Shaping a minibinder against flagellar protein FlgE

The target is FlgE from Gammaproteobacteria, possibly a single domain of it: MMSTISALNSGIAGIQRGVAMAEKSAATIASTTTSGSGNPTDVAEPLVELMMARLQVEASAKVVETISDTIGTLINTTA

The starting design is a 92-residue minibinder: SKKKIKKELKRIINILKSEISELEDDIETLKKALDELIKIASRFKDKEERKEWRDIISPAIDIIETILSVANDPNKRILDLIKELKKIIKNS

Two binder helices lie along a long, mostly helical target surface. The first runs past target Ile12, Val19, Ala26 and Thr33, and the second past target Pro40, Leu50, Val57 and Val64. Every structure and binding outcome here comes from prediction, with nothing measured. Each round makes replacements in the baseline, the best design so far.

Round 1. Binder Ile67 rests against target Ala53, Arg54 and Val57. What happens on changing isoleucine 67 to tyrosine?

Result: The replacement is predicted to be severely damaging. No reliable bound arrangement emerges, so the new contacts are unknown. Tyrosine may be too bulky for this spot.

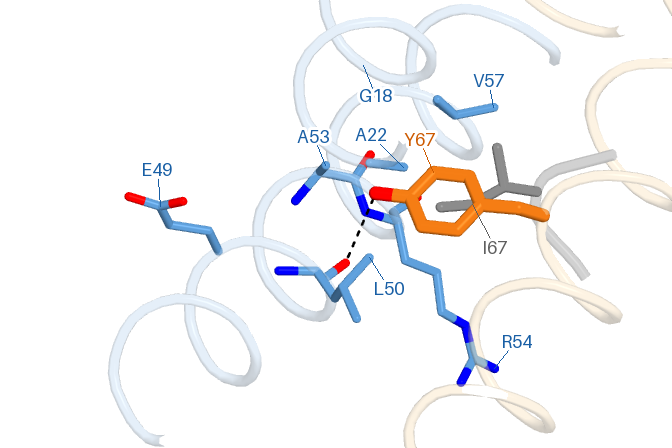
Isoleucine 67 to tyrosine near target Ala53, Arg54 and Val57, with the old side chain gray, the new one orange and target residues blue. Each close-up shows one of several predicted models, with close polar atoms joined by dashes; the text follows the consensus of the predictions, so the two can differ.

Round 2. Binder Ile67 meets target Ala53, Arg54 and Val57, while binder Ile78 meets target Ile12 and Val64. What follows from isoleucine 67 to aspartate together with isoleucine 78 to glutamate?

Result: Computed binding drops steeply. Asp67 loses target Ala53, and Glu78 loses target Val64. Putting charges against nonpolar surface is probably costly, though either replacement could be responsible.

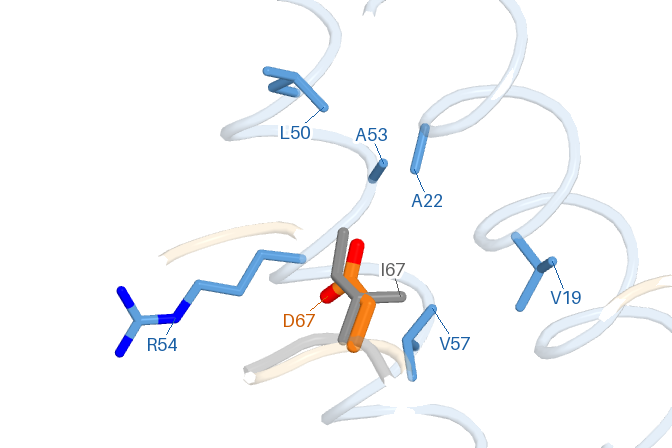
Isoleucine 67 to aspartate, with target Ala53, Arg54 and Val57.

Round 3. Binder Asp26 only grazes target Gln16 and Val19. How does aspartate 26 to lysine fare?

Result: This design is expected to be a stronger binder and becomes the baseline. Lys26 lies against both residues, and binder Glu22 gains contact with target Gln16. Lysine's long hydrocarbon stem probably covers surface that aspartate cannot reach.

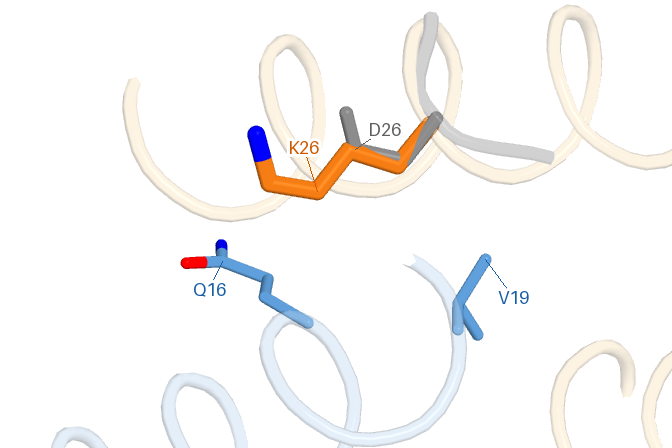
Aspartate 26 to lysine, with target Gln16 and Val19.

Round 4. Binder Ile56 touches target Pro40, Val43 and Leu47, while binder Ala60 just brushes target Ile29, Leu47 and Leu50. What comes of isoleucine 56 to alanine with alanine 60 to phenylalanine?

Result: Computed binding goes down, and the baseline stays. Phe60 reaches target Ile29, Val43, Pro46, Leu47 and Leu50, but Ala56 keeps only Pro40. Binder Ile40, Phe44 and Glu52 also lose contacts. The ring may push this end of the interface apart, or the trimmed isoleucine may be missed.

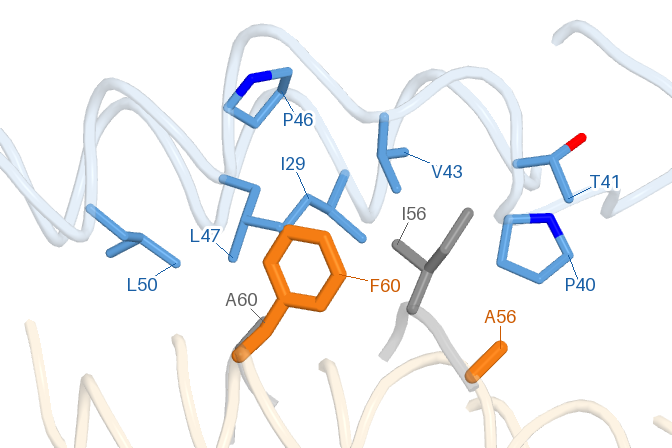
Alanine 60 to phenylalanine and isoleucine 56 to alanine, with target Ile29, Pro40, Val43, Leu47 and Leu50.

Round 5. Binder Leu23 sits on target Ile15 and Gln16, and binder Ile40 on target Ala30, Thr33 and Thr34. What about leucine 23 to phenylalanine plus isoleucine 40 to tyrosine?

Result: The pair is predicted to be highly damaging. Phe23 keeps the same partners. Tyr40 hydrogen-bonds to the backbone of target Thr33 but loses Ala30, and binder Phe44 and Ile78 lose contacts too. One or both rings may disturb how the helices sit.

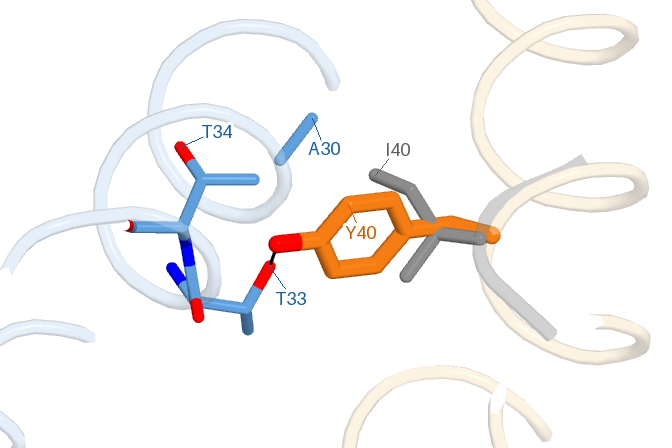
Isoleucine 40 to tyrosine, with target Ala30, Thr33 and Thr34.

Round 6. Binder Leu23 contacts target Ile15 and Gln16, and binder Leu37 contacts target Ala26, Ile29 and Ala30. What is the effect of leucine 23 to isoleucine and leucine 37 to isoleucine?

Result: A much weaker binder is expected. Both positions keep their partners, and Ile23 adds target Ile12, but binder Glu19, Ile40 and Ile67 each lose an interaction. Isoleucine branches closer to the backbone than leucine, which may spoil the fit at either position.

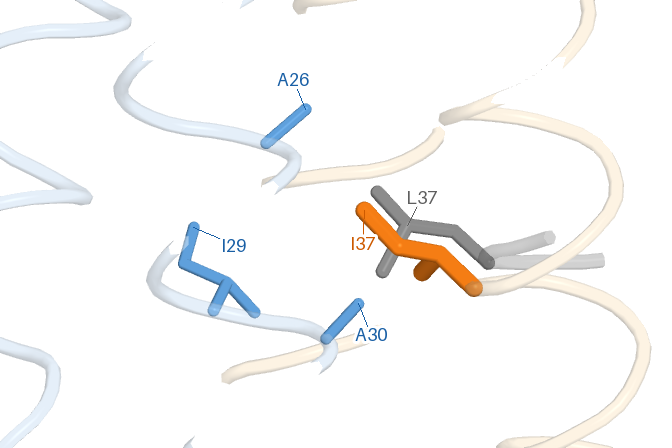
Leucine 37 to isoleucine, with target Ala26, Ile29 and Ala30.

Round 7. Binder Ile63 leans on target Leu50 and Arg54. How does the design respond to isoleucine 63 to valine?

Result: The replacement is predicted to be tolerated, with no clear gain, so it is not kept. Val63 holds both contacts and adds target Met51. A smaller branched side chain apparently suffices.

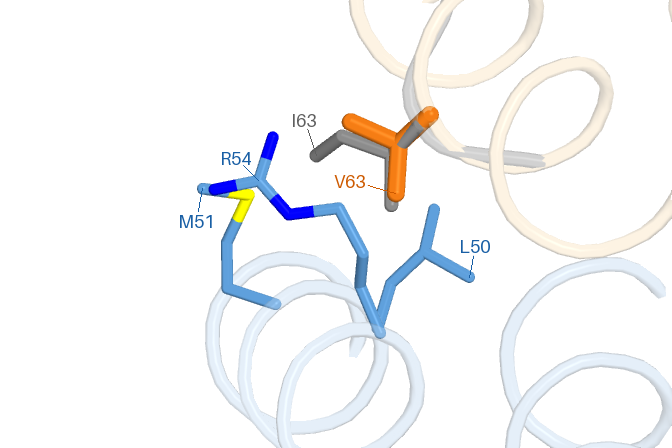
Isoleucine 63 to valine, with target Leu50, Met51 and Arg54.

Round 8. Binder Leu37 covers target Ala26, Ile29 and Ala30. What does leucine 37 to tyrosine do?

Result: Computed binding falls sharply. Tyr37 keeps these partners and hydrogen-bonds to the backbone of target Ala26, while binder Glu22 loses target Gln16. Alanines let a neighbouring helix come close, perhaps leaving little room for a ring.

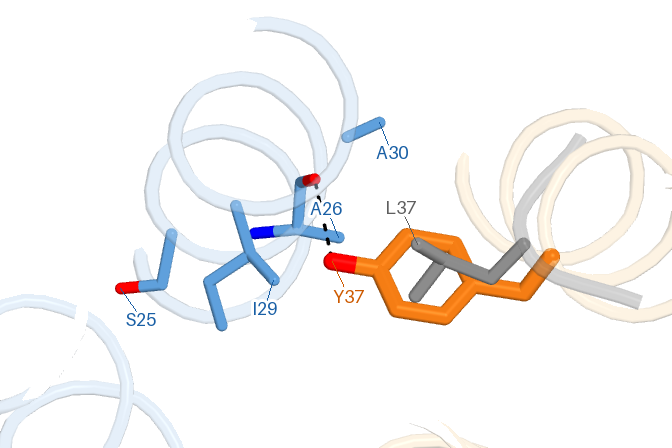
Leucine 37 to tyrosine, with target Ala26, Ile29 and Ala30.

Round 9. With binder Leu37 again on target Ala26, Ile29 and Ala30, what about leucine 37 to phenylalanine?

Result: The design is expected to be a weaker binder, though the loss is smaller than with tyrosine. Phe37 has the same partners as leucine, so contacts alone do not explain it. The variants here suggest that leucine's particular shape matters, and that tyrosine's hydroxyl adds a penalty.

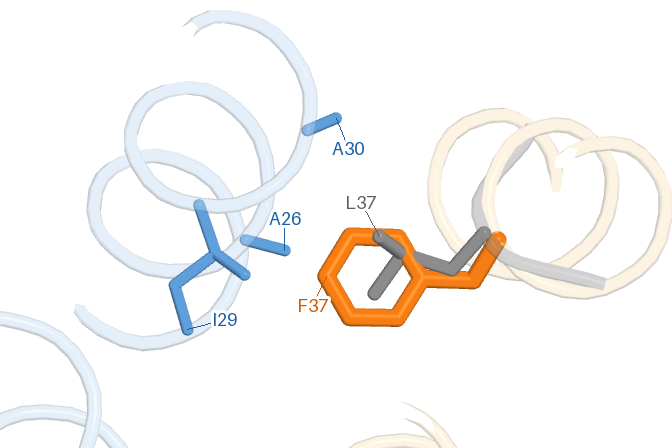
Leucine 37 to phenylalanine, with target Ala26, Ile29 and Ala30.

Round 10. Binder Arg43 makes glancing contact with target Thr34. Where does arginine 43 to phenylalanine lead?

Result: Computed binding is about level, and the baseline stands. Phe43 finds no lasting partner, although binder Glu36 gains target Ala30. Position 43 seems too peripheral to matter much.

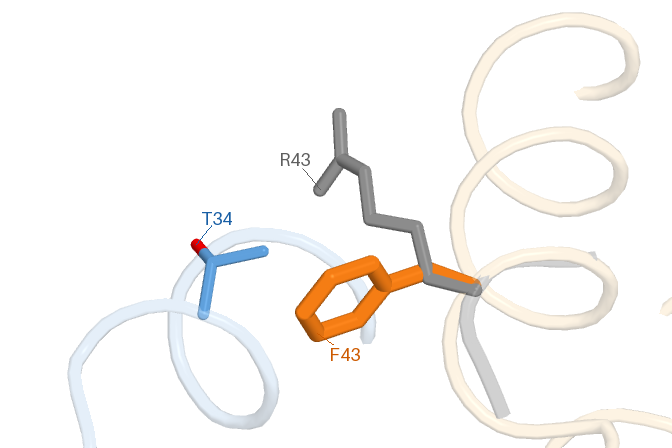
Arginine 43 to phenylalanine, with target Thr34.

Round 11. Binder Thr29 touches target Glu23, and binder Pro74 touches target Ile15, Ala61 and Val64. What happens with threonine 29 to alanine and proline 74 to glycine?

Result: The pair is predicted to be advantageous, and both replacements join Lys26 in the baseline. Ala29 now only skims target Glu23, and Gly74 only skims target Ile15 and Val64, while binder Ile67 gains target Ala22. Less bulk, or a freer backbone without proline, may let the helices settle better. Neither replacement can be credited alone.

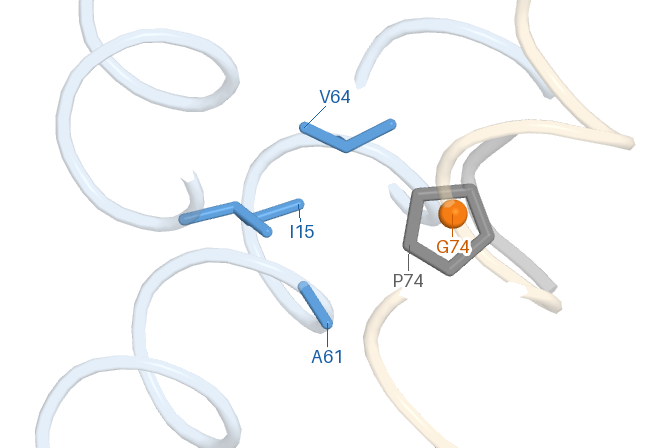
Proline 74 to glycine, with target Ile15, Ala61 and Val64.

Round 12. Binder Ile15 lightly touches target Asn9, as binder Ala33 does target Glu23 and Ala26. How do isoleucine 15 to asparagine and alanine 33 to valine fare?

Result: Computed binding hardly moves, and neither is kept. Asn15 hydrogen-bonds to target Asn9, and Val33 sits against target Glu23, Ala26 and Ala27. These extra contacts may be worth little, or the two effects may cancel.

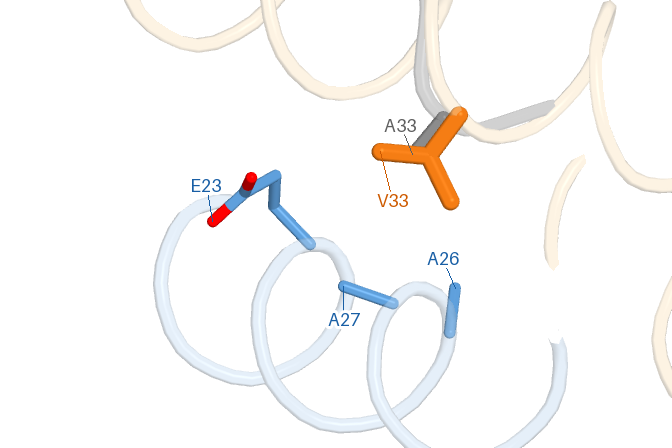
Alanine 33 to valine, with target Glu23, Ala26 and Ala27.

Round 13. Binder Asn14 has no consistent contact with the target. What follows from asparagine 14 to lysine?

Result: It is predicted to be tolerated, leaving the baseline as it is. Lys14 also stays clear of the target, which probably explains the indifference. Binder Glu22 loses target Gln16 at no evident cost.

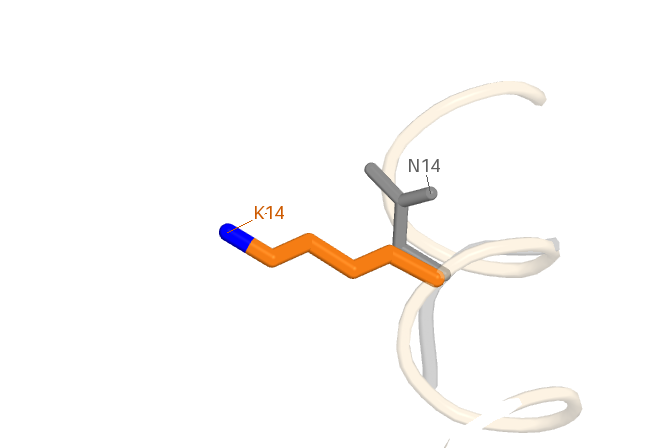
Asparagine 14 to lysine, with no target residue near enough to draw.

Round 14. Binder Trp53 spans target Thr32, Thr33, Gly38, Asn39, Pro40 and Val43, while binder Ile78 meets target Leu8, Ile12 and Val64. What comes of tryptophan 53 to phenylalanine with isoleucine 78 to tryptophan?

Result: Computed binding goes far down. Phe53 gives up target Thr32, Gly38 and Val43, Trp78 gives up target Val64, and binder Arg77 loses its salt bridge to target Asp69. The smaller ring may underfill one site, the larger may crowd the other, or both.

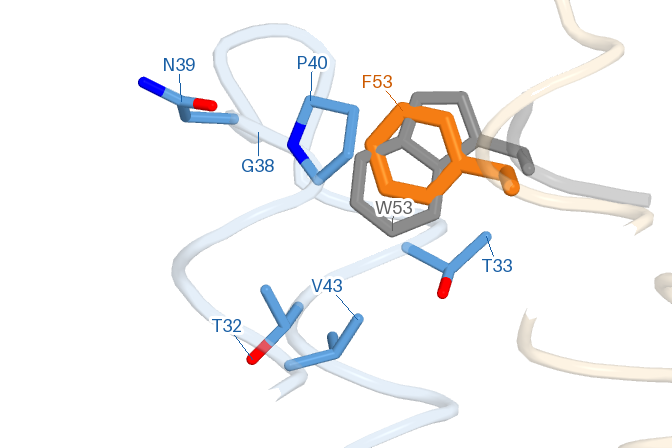
Tryptophan 53 to phenylalanine, with target Thr32, Thr33, Gly38, Asn39, Pro40 and Val43.

Round 15. Binder Glu19 touches target Ile12 and hydrogen-bonds to target Gln16, and binder Ile57 touches target Thr33. What about glutamate 19 to glutamine plus isoleucine 57 to phenylalanine?

Result: The design is expected to bind about as well as the baseline, which stays. Gln19 trades one hydrogen bond to target Gln16 for one to the backbone of target Asn9. Phe57 adds target Ile29, while binder Leu37 loses target Ala26. Gains and losses plausibly balance.

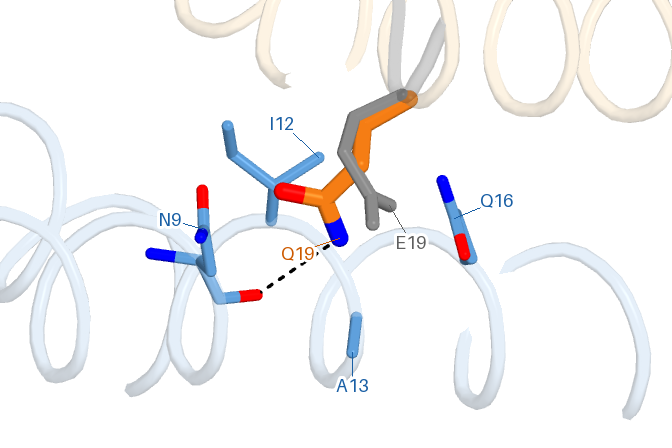
Glutamate 19 to glutamine, with target Asn9, Ile12 and Gln16.

Round 16. Binder Arg77 forms salt bridges with target Glu65 and Asp69. What is the effect of arginine 77 to threonine?

Result: The replacement is predicted to be tolerated, and is not carried forward. Thr77 forms neither bridge and rests on target Val64. Salt bridges open to water often contribute little, which may be the case here.

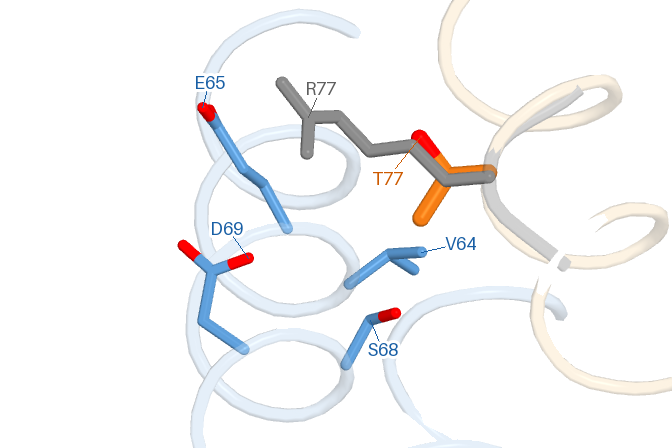
Arginine 77 to threonine, with target Val64, Glu65 and Asp69.

Round 17. Binder Ile67 now contacts target Ala22, Ala53, Arg54 and Val57. What does isoleucine 67 to phenylalanine do?

Result: A far weaker binder is expected, so the baseline holds. Phe67 gains target Leu50 but loses Val57. Binder Thr66 loses target Arg54, and binder Val70 loses target Glu58. Together with the tyrosine and aspartate variants, this suggests a tight space suited to a compact nonpolar side chain.

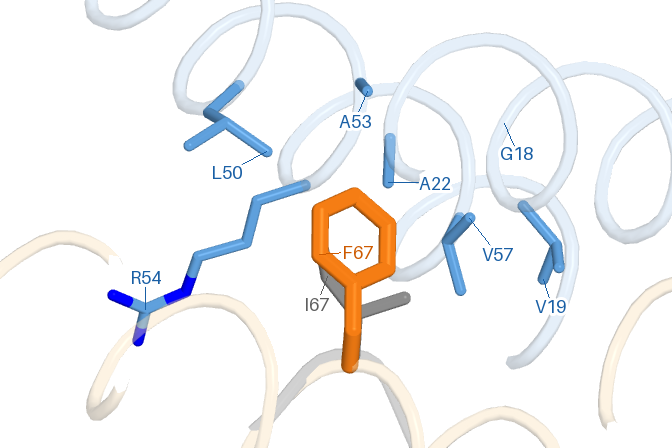
Isoleucine 67 to phenylalanine, with target Ala22, Leu50, Ala53, Arg54 and Val57.

The best design comes from round 11 and carries aspartate 26 to lysine, threonine 29 to alanine and proline 74 to glycine. Its interface is confidently modelled, and it is expected to be a much stronger binder than the start.

Its sequence is: SKKKIKKELKRIINILKSEISELEDKIEALKKALDELIKIASRFKDKEERKEWRDIISPAIDIIETILSVANDGNKRILDLIKELKKIIKNS

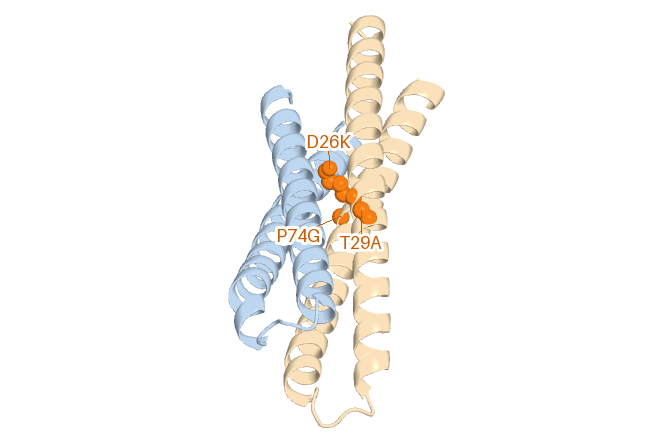
The whole final complex, with the target pale blue, the binder pale orange and the side chains that differ from the start as orange spheres.

Against this target, the predictions favor closely fitted nonpolar side chains. The clearest cases are binder Leu37 on target Ala26, Ile29 and Ala30, and binder Ile67 among target Ala22, Ala53, Arg54 and Val57. Evidence from paired replacements, which is less certain, supports keeping binder Trp53 by the target loop at Gly38 and Asn39, along with binder Leu23, Ile40, Ile56 and Ile78.

The predictions also favor lysine at binder position 26, reaching target Gln16 and Val19, and the small pair Ala29 and Gly74. Binder positions 14, 43, 63 and 77 each accept the alternative tried. What to avoid is an aromatic ring at binder position 37 or 67, and probably a negative charge at 67 or 78, since an added contact or hydrogen bond does not appear to make up for a poor fit.